How does a binder grip a surface made of small, water-avoiding side chains with charged groups close by? This site on the dual-action ribosomal maturation protein DarP poses that problem: alanines and prolines lie beside leucines and a phenylalanine, with aspartates along the same helical stretch.

Target sequence: MAKPQHDDEIEGVSKSQLKREAIALQELGATLMTYSAKQLAPLNLPEKLVDALNEGRRITANGATARHKQYIGKLMRDVDAAPIYAFLDALNGDSDKHTAWLHQVERLREKLLVDSKAVEQFIADFPEVDIQHLRQLIRNAIKERQAQESGKHTPPKAFRELFQLIKSHIKEPALPSLSDNTEEDEE

Starting design, a 68-residue minibinder: SEIERVYERLEELIRYVRERNDRAYRIMRRLFEYMREHIEEISSEAERERLARQFVQLFVNIYKILVQ

The binder meets the site with its second and third helices. All structures and binding effects described here are computed predictions; none come from measurements. Each candidate makes its swaps in the binder, working from the best design so far.

## Candidate 1

Is a variant with Phe55 to Tyr and Leu58 to Ile likely to gain or lose affinity?

Prediction: Likely to lose affinity.

Both positions sit in helix 3. Tyr55 keeps target Pro83 and Ala86 but gives up Ala82, while Ile58 keeps target Leu43 and Phe87 but gives up Pro42 and Pro83. Thinner packing may explain the loss, though neither swap can be blamed alone.

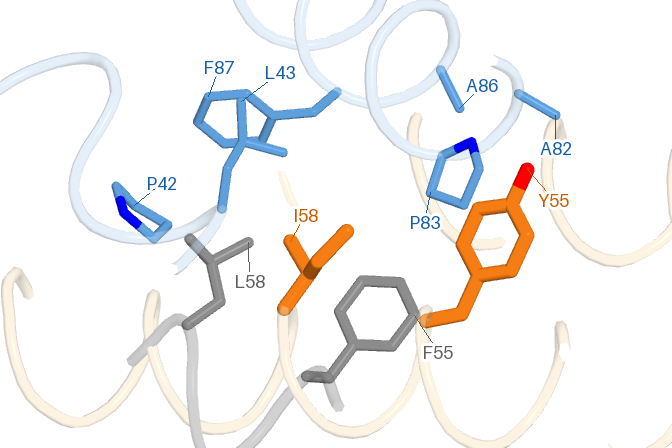
Phe55 to Tyr and Leu58 to Ile, with old side chains gray, new ones orange, and target residues including Pro42, Pro83 and Phe87 blue. Each close-up shows one of several predicted models, with close polar atoms joined by dashes; the text follows the consensus of the predictions, so the two can differ.

## Candidate 2

Would you expect Ile62 to Leu to loosen the binder's hold?

Prediction: Yes, the modelled hold loosens greatly.

Either side chain rests against target Pro42 and Phe87 from helix 3, so the contacts do not explain the drop. The binder shifts, perhaps because leucine branches farther from the backbone and fits differently.

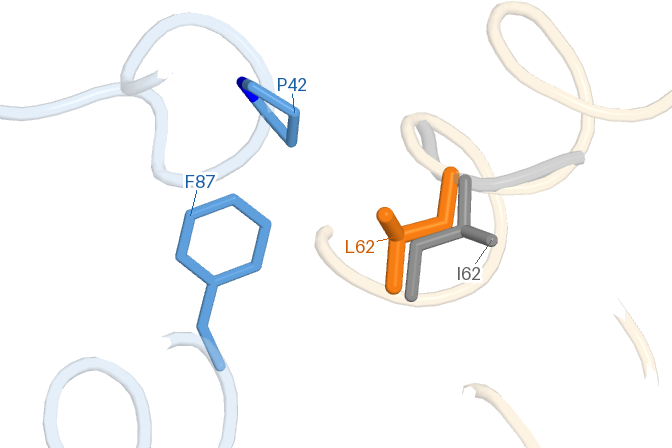
Ile62 to Leu beside target Pro42 and Phe87.

## Candidate 3

Does Leu31 to Tyr tend to improve or spoil binding?

Prediction: It is expected to spoil it badly.

Leu31, in helix 2, sits against target Ala86. With tyrosine, no reliable bound arrangement emerges, suggesting too little room for a large ring with a polar tip.

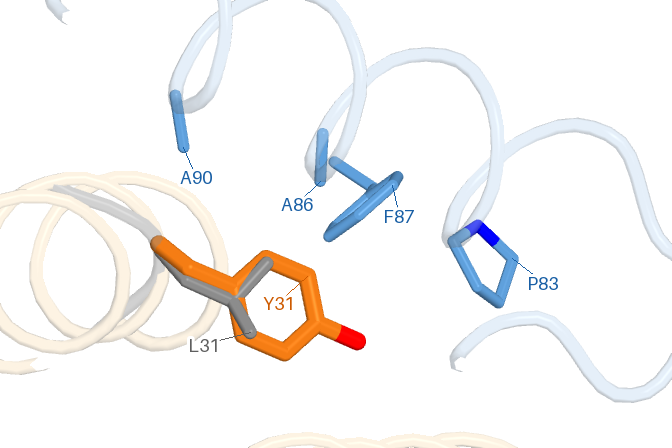
Leu31 to Tyr, overlaid on the earlier complex near target Ala86, Phe87 and Ala90.

## Candidate 4

Is affinity likely to rise or fall with Tyr25 to Glu and Ile62 to Leu?

Prediction: Computed affinity falls steeply.

Position 25, in helix 2, has no lasting target contact either way. Leu62 still meets target Pro42 and Phe87, and binder Leu66 picks up target Leu178. Since Leu62 alone also fares badly, it is the likelier cause.

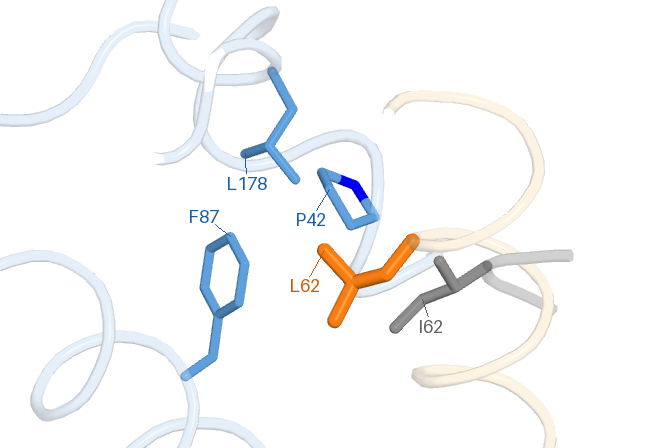
Ile62 to Leu with target Pro42, Phe87 and Leu178.

## Candidate 5

Would you expect Glu19 to Asp and Leu51 to Glu to loosen the hold?

Prediction: Yes, it is predicted to loosen.

Position 19, in helix 1, stays out of regular contact. In helix 3, Leu51 covers target Ala82 and Pro83, whereas Glu51 puts a negative charge near target Asp80. Binder Arg50 also loses its salt bridge, a pairing of opposite charges, with that aspartate. Repulsion is a plausible cause.

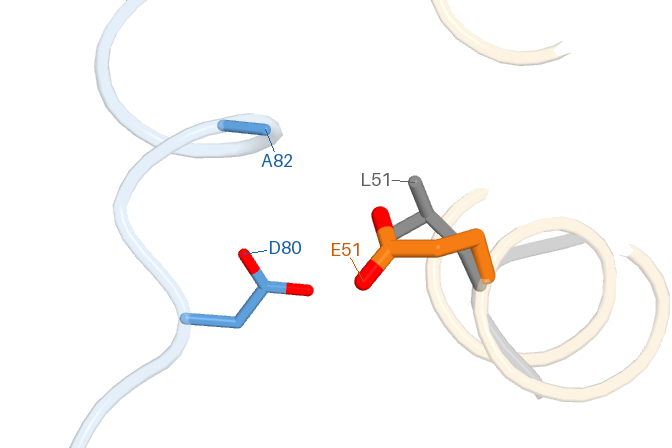
Leu51 to Glu near target Asp80 and Ala82.

## Candidate 6

Can you tell whether Arg26 to Tyr improves or spoils binding?

Prediction: It seems to do neither in the model.

From helix 2, Arg26 only grazes target Asp94 and His98; tyrosine lies against target His98 and Leu175. Salt bridges also form from binder Asp22 and Arg29 to target Lys167 and Glu172, respectively. Added contacts need not bring an advantage, and the swap is not kept.

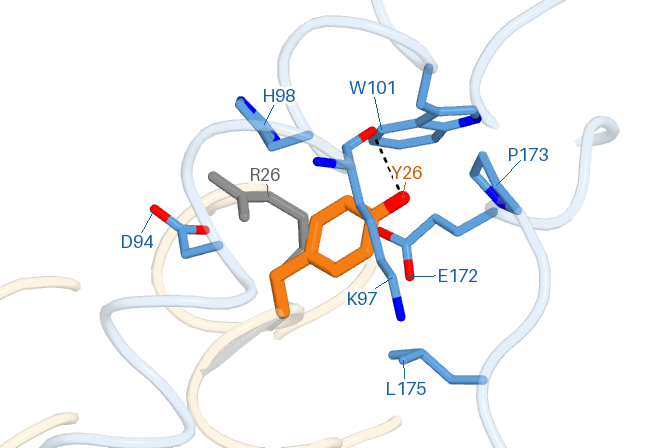
Arg26 to Tyr among target Asp94, His98, Glu172 and Leu175.

## Candidate 7

Is a variant with Tyr25 to Phe and Tyr34 to His likely to gain or lose affinity?

Prediction: Likely neither; modelled affinity probably holds.

Position 25 still has no settled target partner. His34, in helix 2, keeps tyrosine's contact with target Ala86 and adds a hydrogen bond to target Asp89. The pair brings no clear benefit, so the starting design stays.

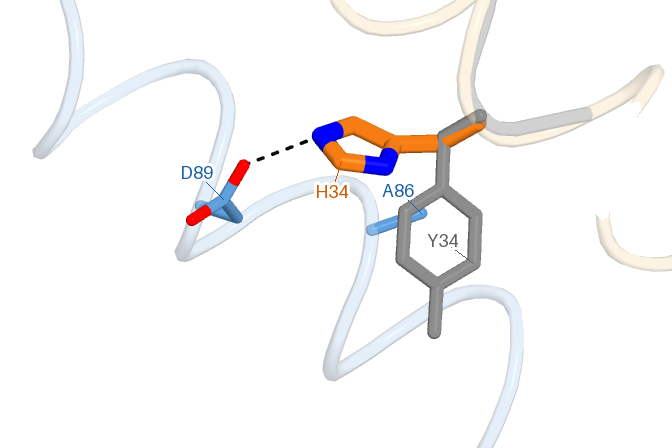
Tyr34 to His beside target Ala86 and Asp89.

## Candidate 8

Would you expect Leu51 to Met to loosen the binder's grip?

Prediction: No, the computed grip tightens.

Leucine touches target Ala82 and Pro83; methionine lies along target Asp80 and Pro83. Its flexible, uncharged chain may follow this surface better without repelling the aspartate. Met51 is carried forward in the best design so far.

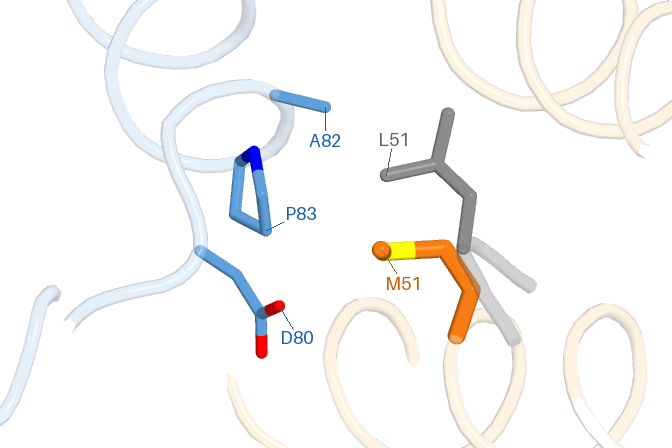
Leu51 to Met with target Asp80, Ala82 and Pro83.

## Candidate 9

Does Leu31 to Gly tend to help or harm binding?

Prediction: It harms predicted binding severely.

Leucine's packing against target Ala86 dwindles to a faint brush with Ala86 and Ala90, although binder Ile27 gains target Phe87 and Leu91. Taken with the tyrosine result, this suggests a space that needs filling but is easily overfilled.

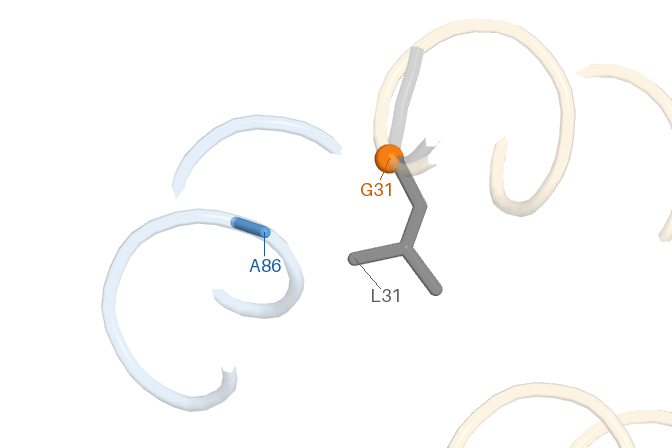
Leu31 to Gly opposite target Ala86.

## Candidate 10

Is affinity likely to rise or fall with Arg30 to Phe and Asn61 to Asp?

Prediction: It is expected to fall sharply.

In helix 2, Arg30 forms a salt bridge with target Asp89 and hydrogen-bonds to its backbone. Phe30 offers only packing, against target Asp89, Ala90, Leu175 and Pro176. In helix 3, Asp61 still touches target Pro42 but lacks the amide that lets asparagine donate a hydrogen bond to its backbone. Either loss could matter.

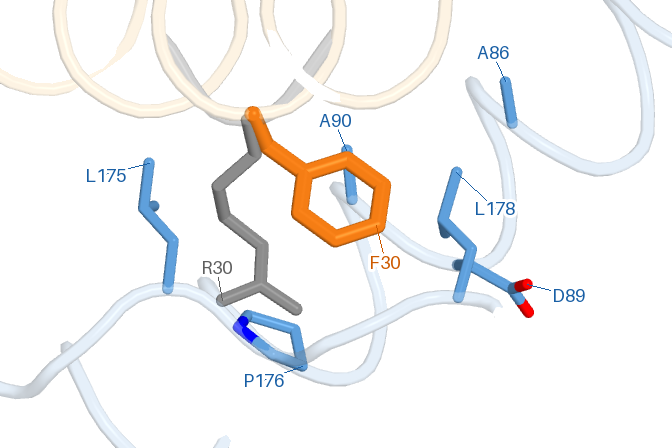
Arg30 to Phe among target Asp89, Ala90, Leu175 and Pro176.

## Candidate 11

Would you expect Leu31 to Trp and Ile62 to Trp to loosen the hold?

Prediction: Yes, the predicted hold is far weaker.

Leu31 meets target Ala86, and Ile62 meets target Pro42 and Phe87. With tryptophans, the binder cannot be placed with confidence. Crowding at either position is a reasonable guess.

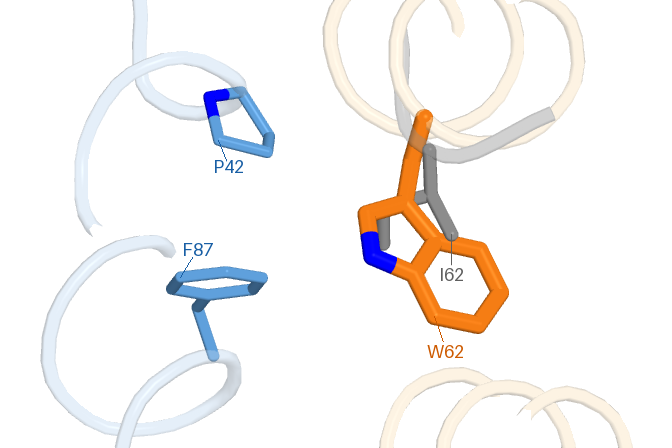
Ile62 to Trp, overlaid on the earlier complex beside target Pro42 and Phe87.

## Candidate 12

Do Arg50 to Lys and Phe55 to Lys tend to improve or spoil binding?

Prediction: They spoil computed binding badly.

Beforehand, Arg50 pairs with target Asp80, and Phe55 covers target Ala82, Pro83 and Ala86. The variant finds no dependable placement. Lys50 preserves a charge while Lys55 introduces one over nonpolar surface, making the latter the stronger, though unproven, suspect.

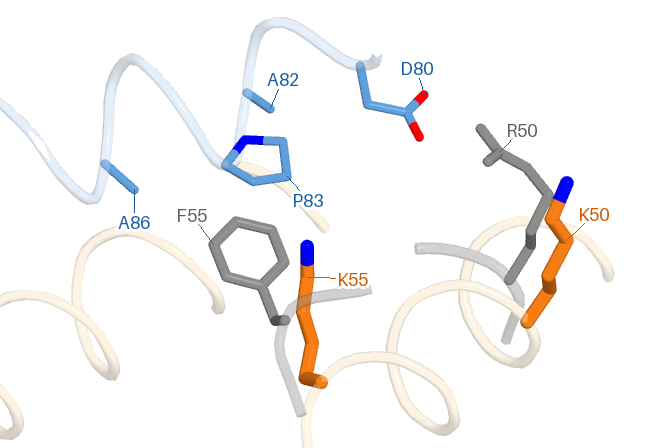
Arg50 to Lys and Phe55 to Lys, overlaid on the earlier complex with target Asp80, Ala82, Pro83 and Ala86.

## Candidate 13

Is the His38 to Asn variant likely to gain or lose affinity?

Prediction: Likely neither; expected affinity stays about level.

His38, in helix 2, leans on target Ala82, which asparagine scarcely reaches. Binder Phe55 loses that alanine too, so these contacts appear dispensable. His38 stays.

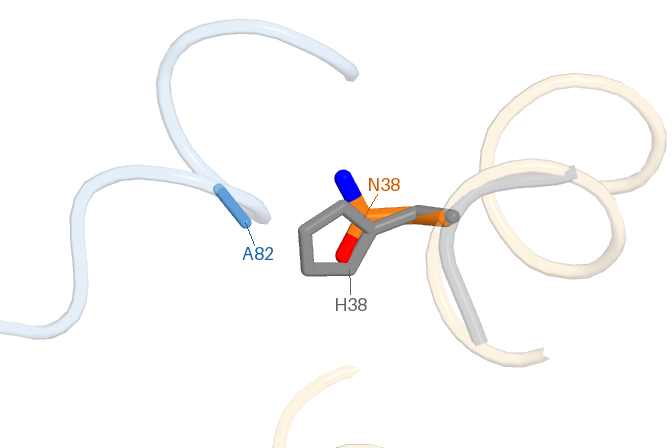
His38 to Asn beside target Ala82.

## Candidate 14

Would you expect Arg26 to Met to loosen the hold?

Prediction: No, the modelled hold is essentially unchanged.

In the best design so far, Arg26 forms a salt bridge with target Asp94, while methionine finds no consistent partner. Water may compete for these charges, making the bridge worth little. Arg26 is retained.

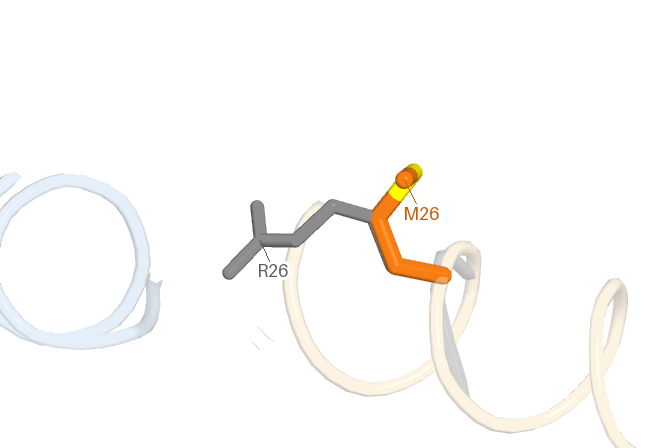
Arg26 to Met, with no target residue near enough to draw.

## Candidate 15

Can you tell whether Met51 to Tyr improves or spoils binding?

Prediction: It tends to spoil modelled binding.

Tyrosine trades target Asp80 and Pro83 for Ala82. As the binder shifts, its Tyr34 and His38 lose target Tyr85 and Ala82, and its Glu41 meets both an attractive Arg109 and a repulsive Glu106 on the target. A rigid ring may fit less readily than methionine.

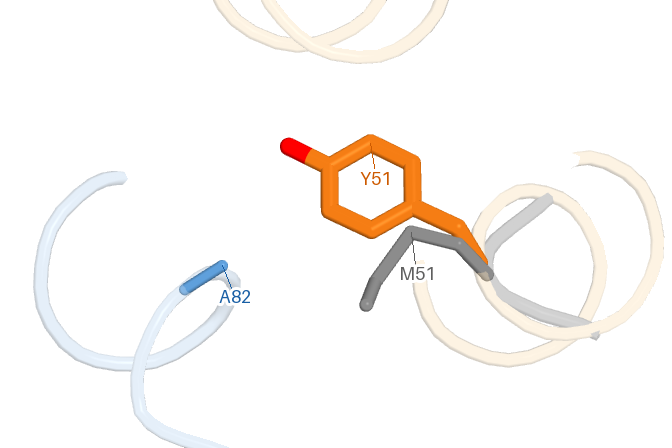
Met51 to Tyr beside target Ala82.

## Candidate 16

Is the Asn61 to His variant likely to gain or lose affinity?

Prediction: Likely to lose a great deal of computed affinity.

Histidine preserves the hydrogen bond to the backbone of target Pro42 and also reaches target Asn44. However, binder Ile62 loses target Pro42, and binder Arg30 loses its bonds to target Asp89. The larger ring may keep its own contacts while displacing others.

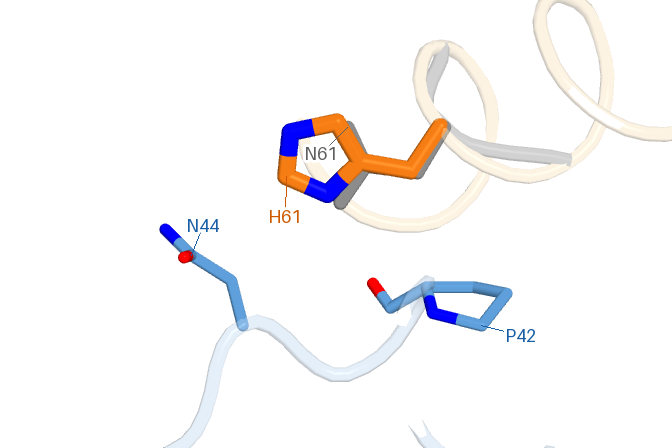
Asn61 to His with target Pro42 and Asn44.

## Candidate 17

Would you expect Glu33 to Pro and Tyr34 to His to loosen the hold?

Prediction: No, it is predicted to tighten.

In helix 2, Glu33 has no stable target contact, and proline just brushes target Pro176. His34 keeps target Ala86 and exchanges Tyr85 for Asp89. Binder Ile14, Ile27 and Arg29 gain target Leu178, Leu91 and Leu175, respectively, while binder Arg30 loses its bonds to target Asp89.

Proline often bends a helix and may reseat this one, but neither swap is tested alone. Both join the best design so far.

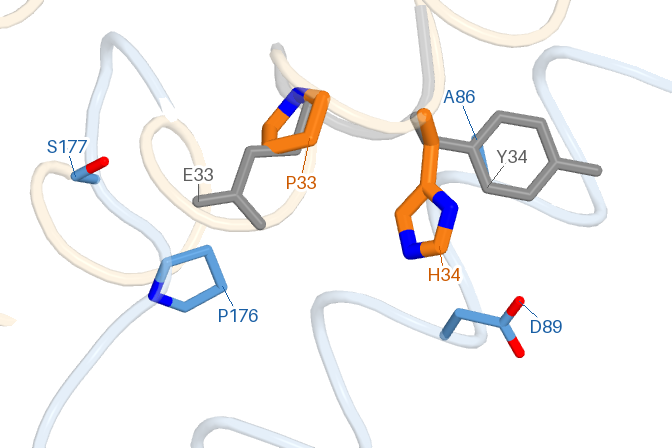
Glu33 to Pro and Tyr34 to His with target Ala86, Asp89 and Pro176.

## Candidate 18

Do Ile27 to Tyr and Phe55 to Leu tend to improve or spoil binding?

Prediction: They are expected to spoil it severely.

Ile27, in helix 2, nestles against target Phe87 and Leu91, and Phe55 covers target Pro83 and Ala86. The variant yields no trustworthy complex. Tyrosine may crowd its space, or leucine may leave a gap; the effects cannot be separated.

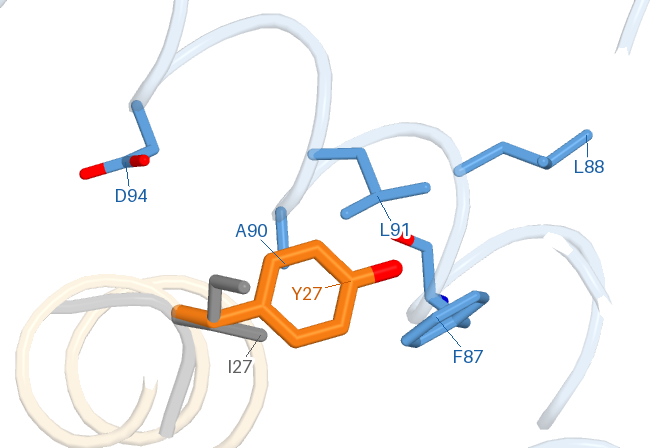
Ile27 to Tyr, overlaid on the earlier complex near target Phe87, Ala90 and Leu91.

## What the target wants

The best design overall is candidate 17, which carries Glu33 to Pro, Tyr34 to His and Leu51 to Met. It is predicted to bind better than the start, with a confidently modelled interface.

Final sequence: SEIERVYERLEELIRYVRERNDRAYRIMRRLFPHMREHIEEISSEAERERMARQFVQLFVNIYKILVQ

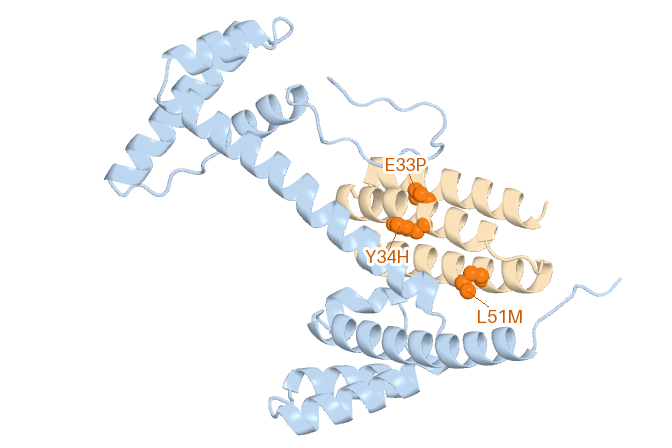
The final complex, with the target pale blue, the binder pale orange and side chains that differ from the start as orange spheres.

The predictions favor a closely fitted nonpolar face. Binder Ile27, Leu31, Phe55, Leu58, Ile62 and Ile65 cover the target patch around Pro42, Pro83, Ala86, Phe87 and Leu91. Single swaps support a medium-sized leucine at binder position 31, isoleucine over leucine at 62, and flexible, neutral methionine at 51. The evidence for keeping Ile27, Phe55 and Leu58 comes only from paired swaps, and Ile65 is untested.

Around that face, they favor the compact binder Asn61 donating a hydrogen bond to the backbone of target Pro42, and binder Pro33 with His34 as a pair. Positive binder Arg50 opposite target Asp80 seems worth keeping, while binder positions 26 and 38 tolerate the swaps tried. The predictions argue against bulky rings at binder positions 31, 51 and 61, an empty space at 31, and probably also an acid beside target Asp80 or a charge within the nonpolar face.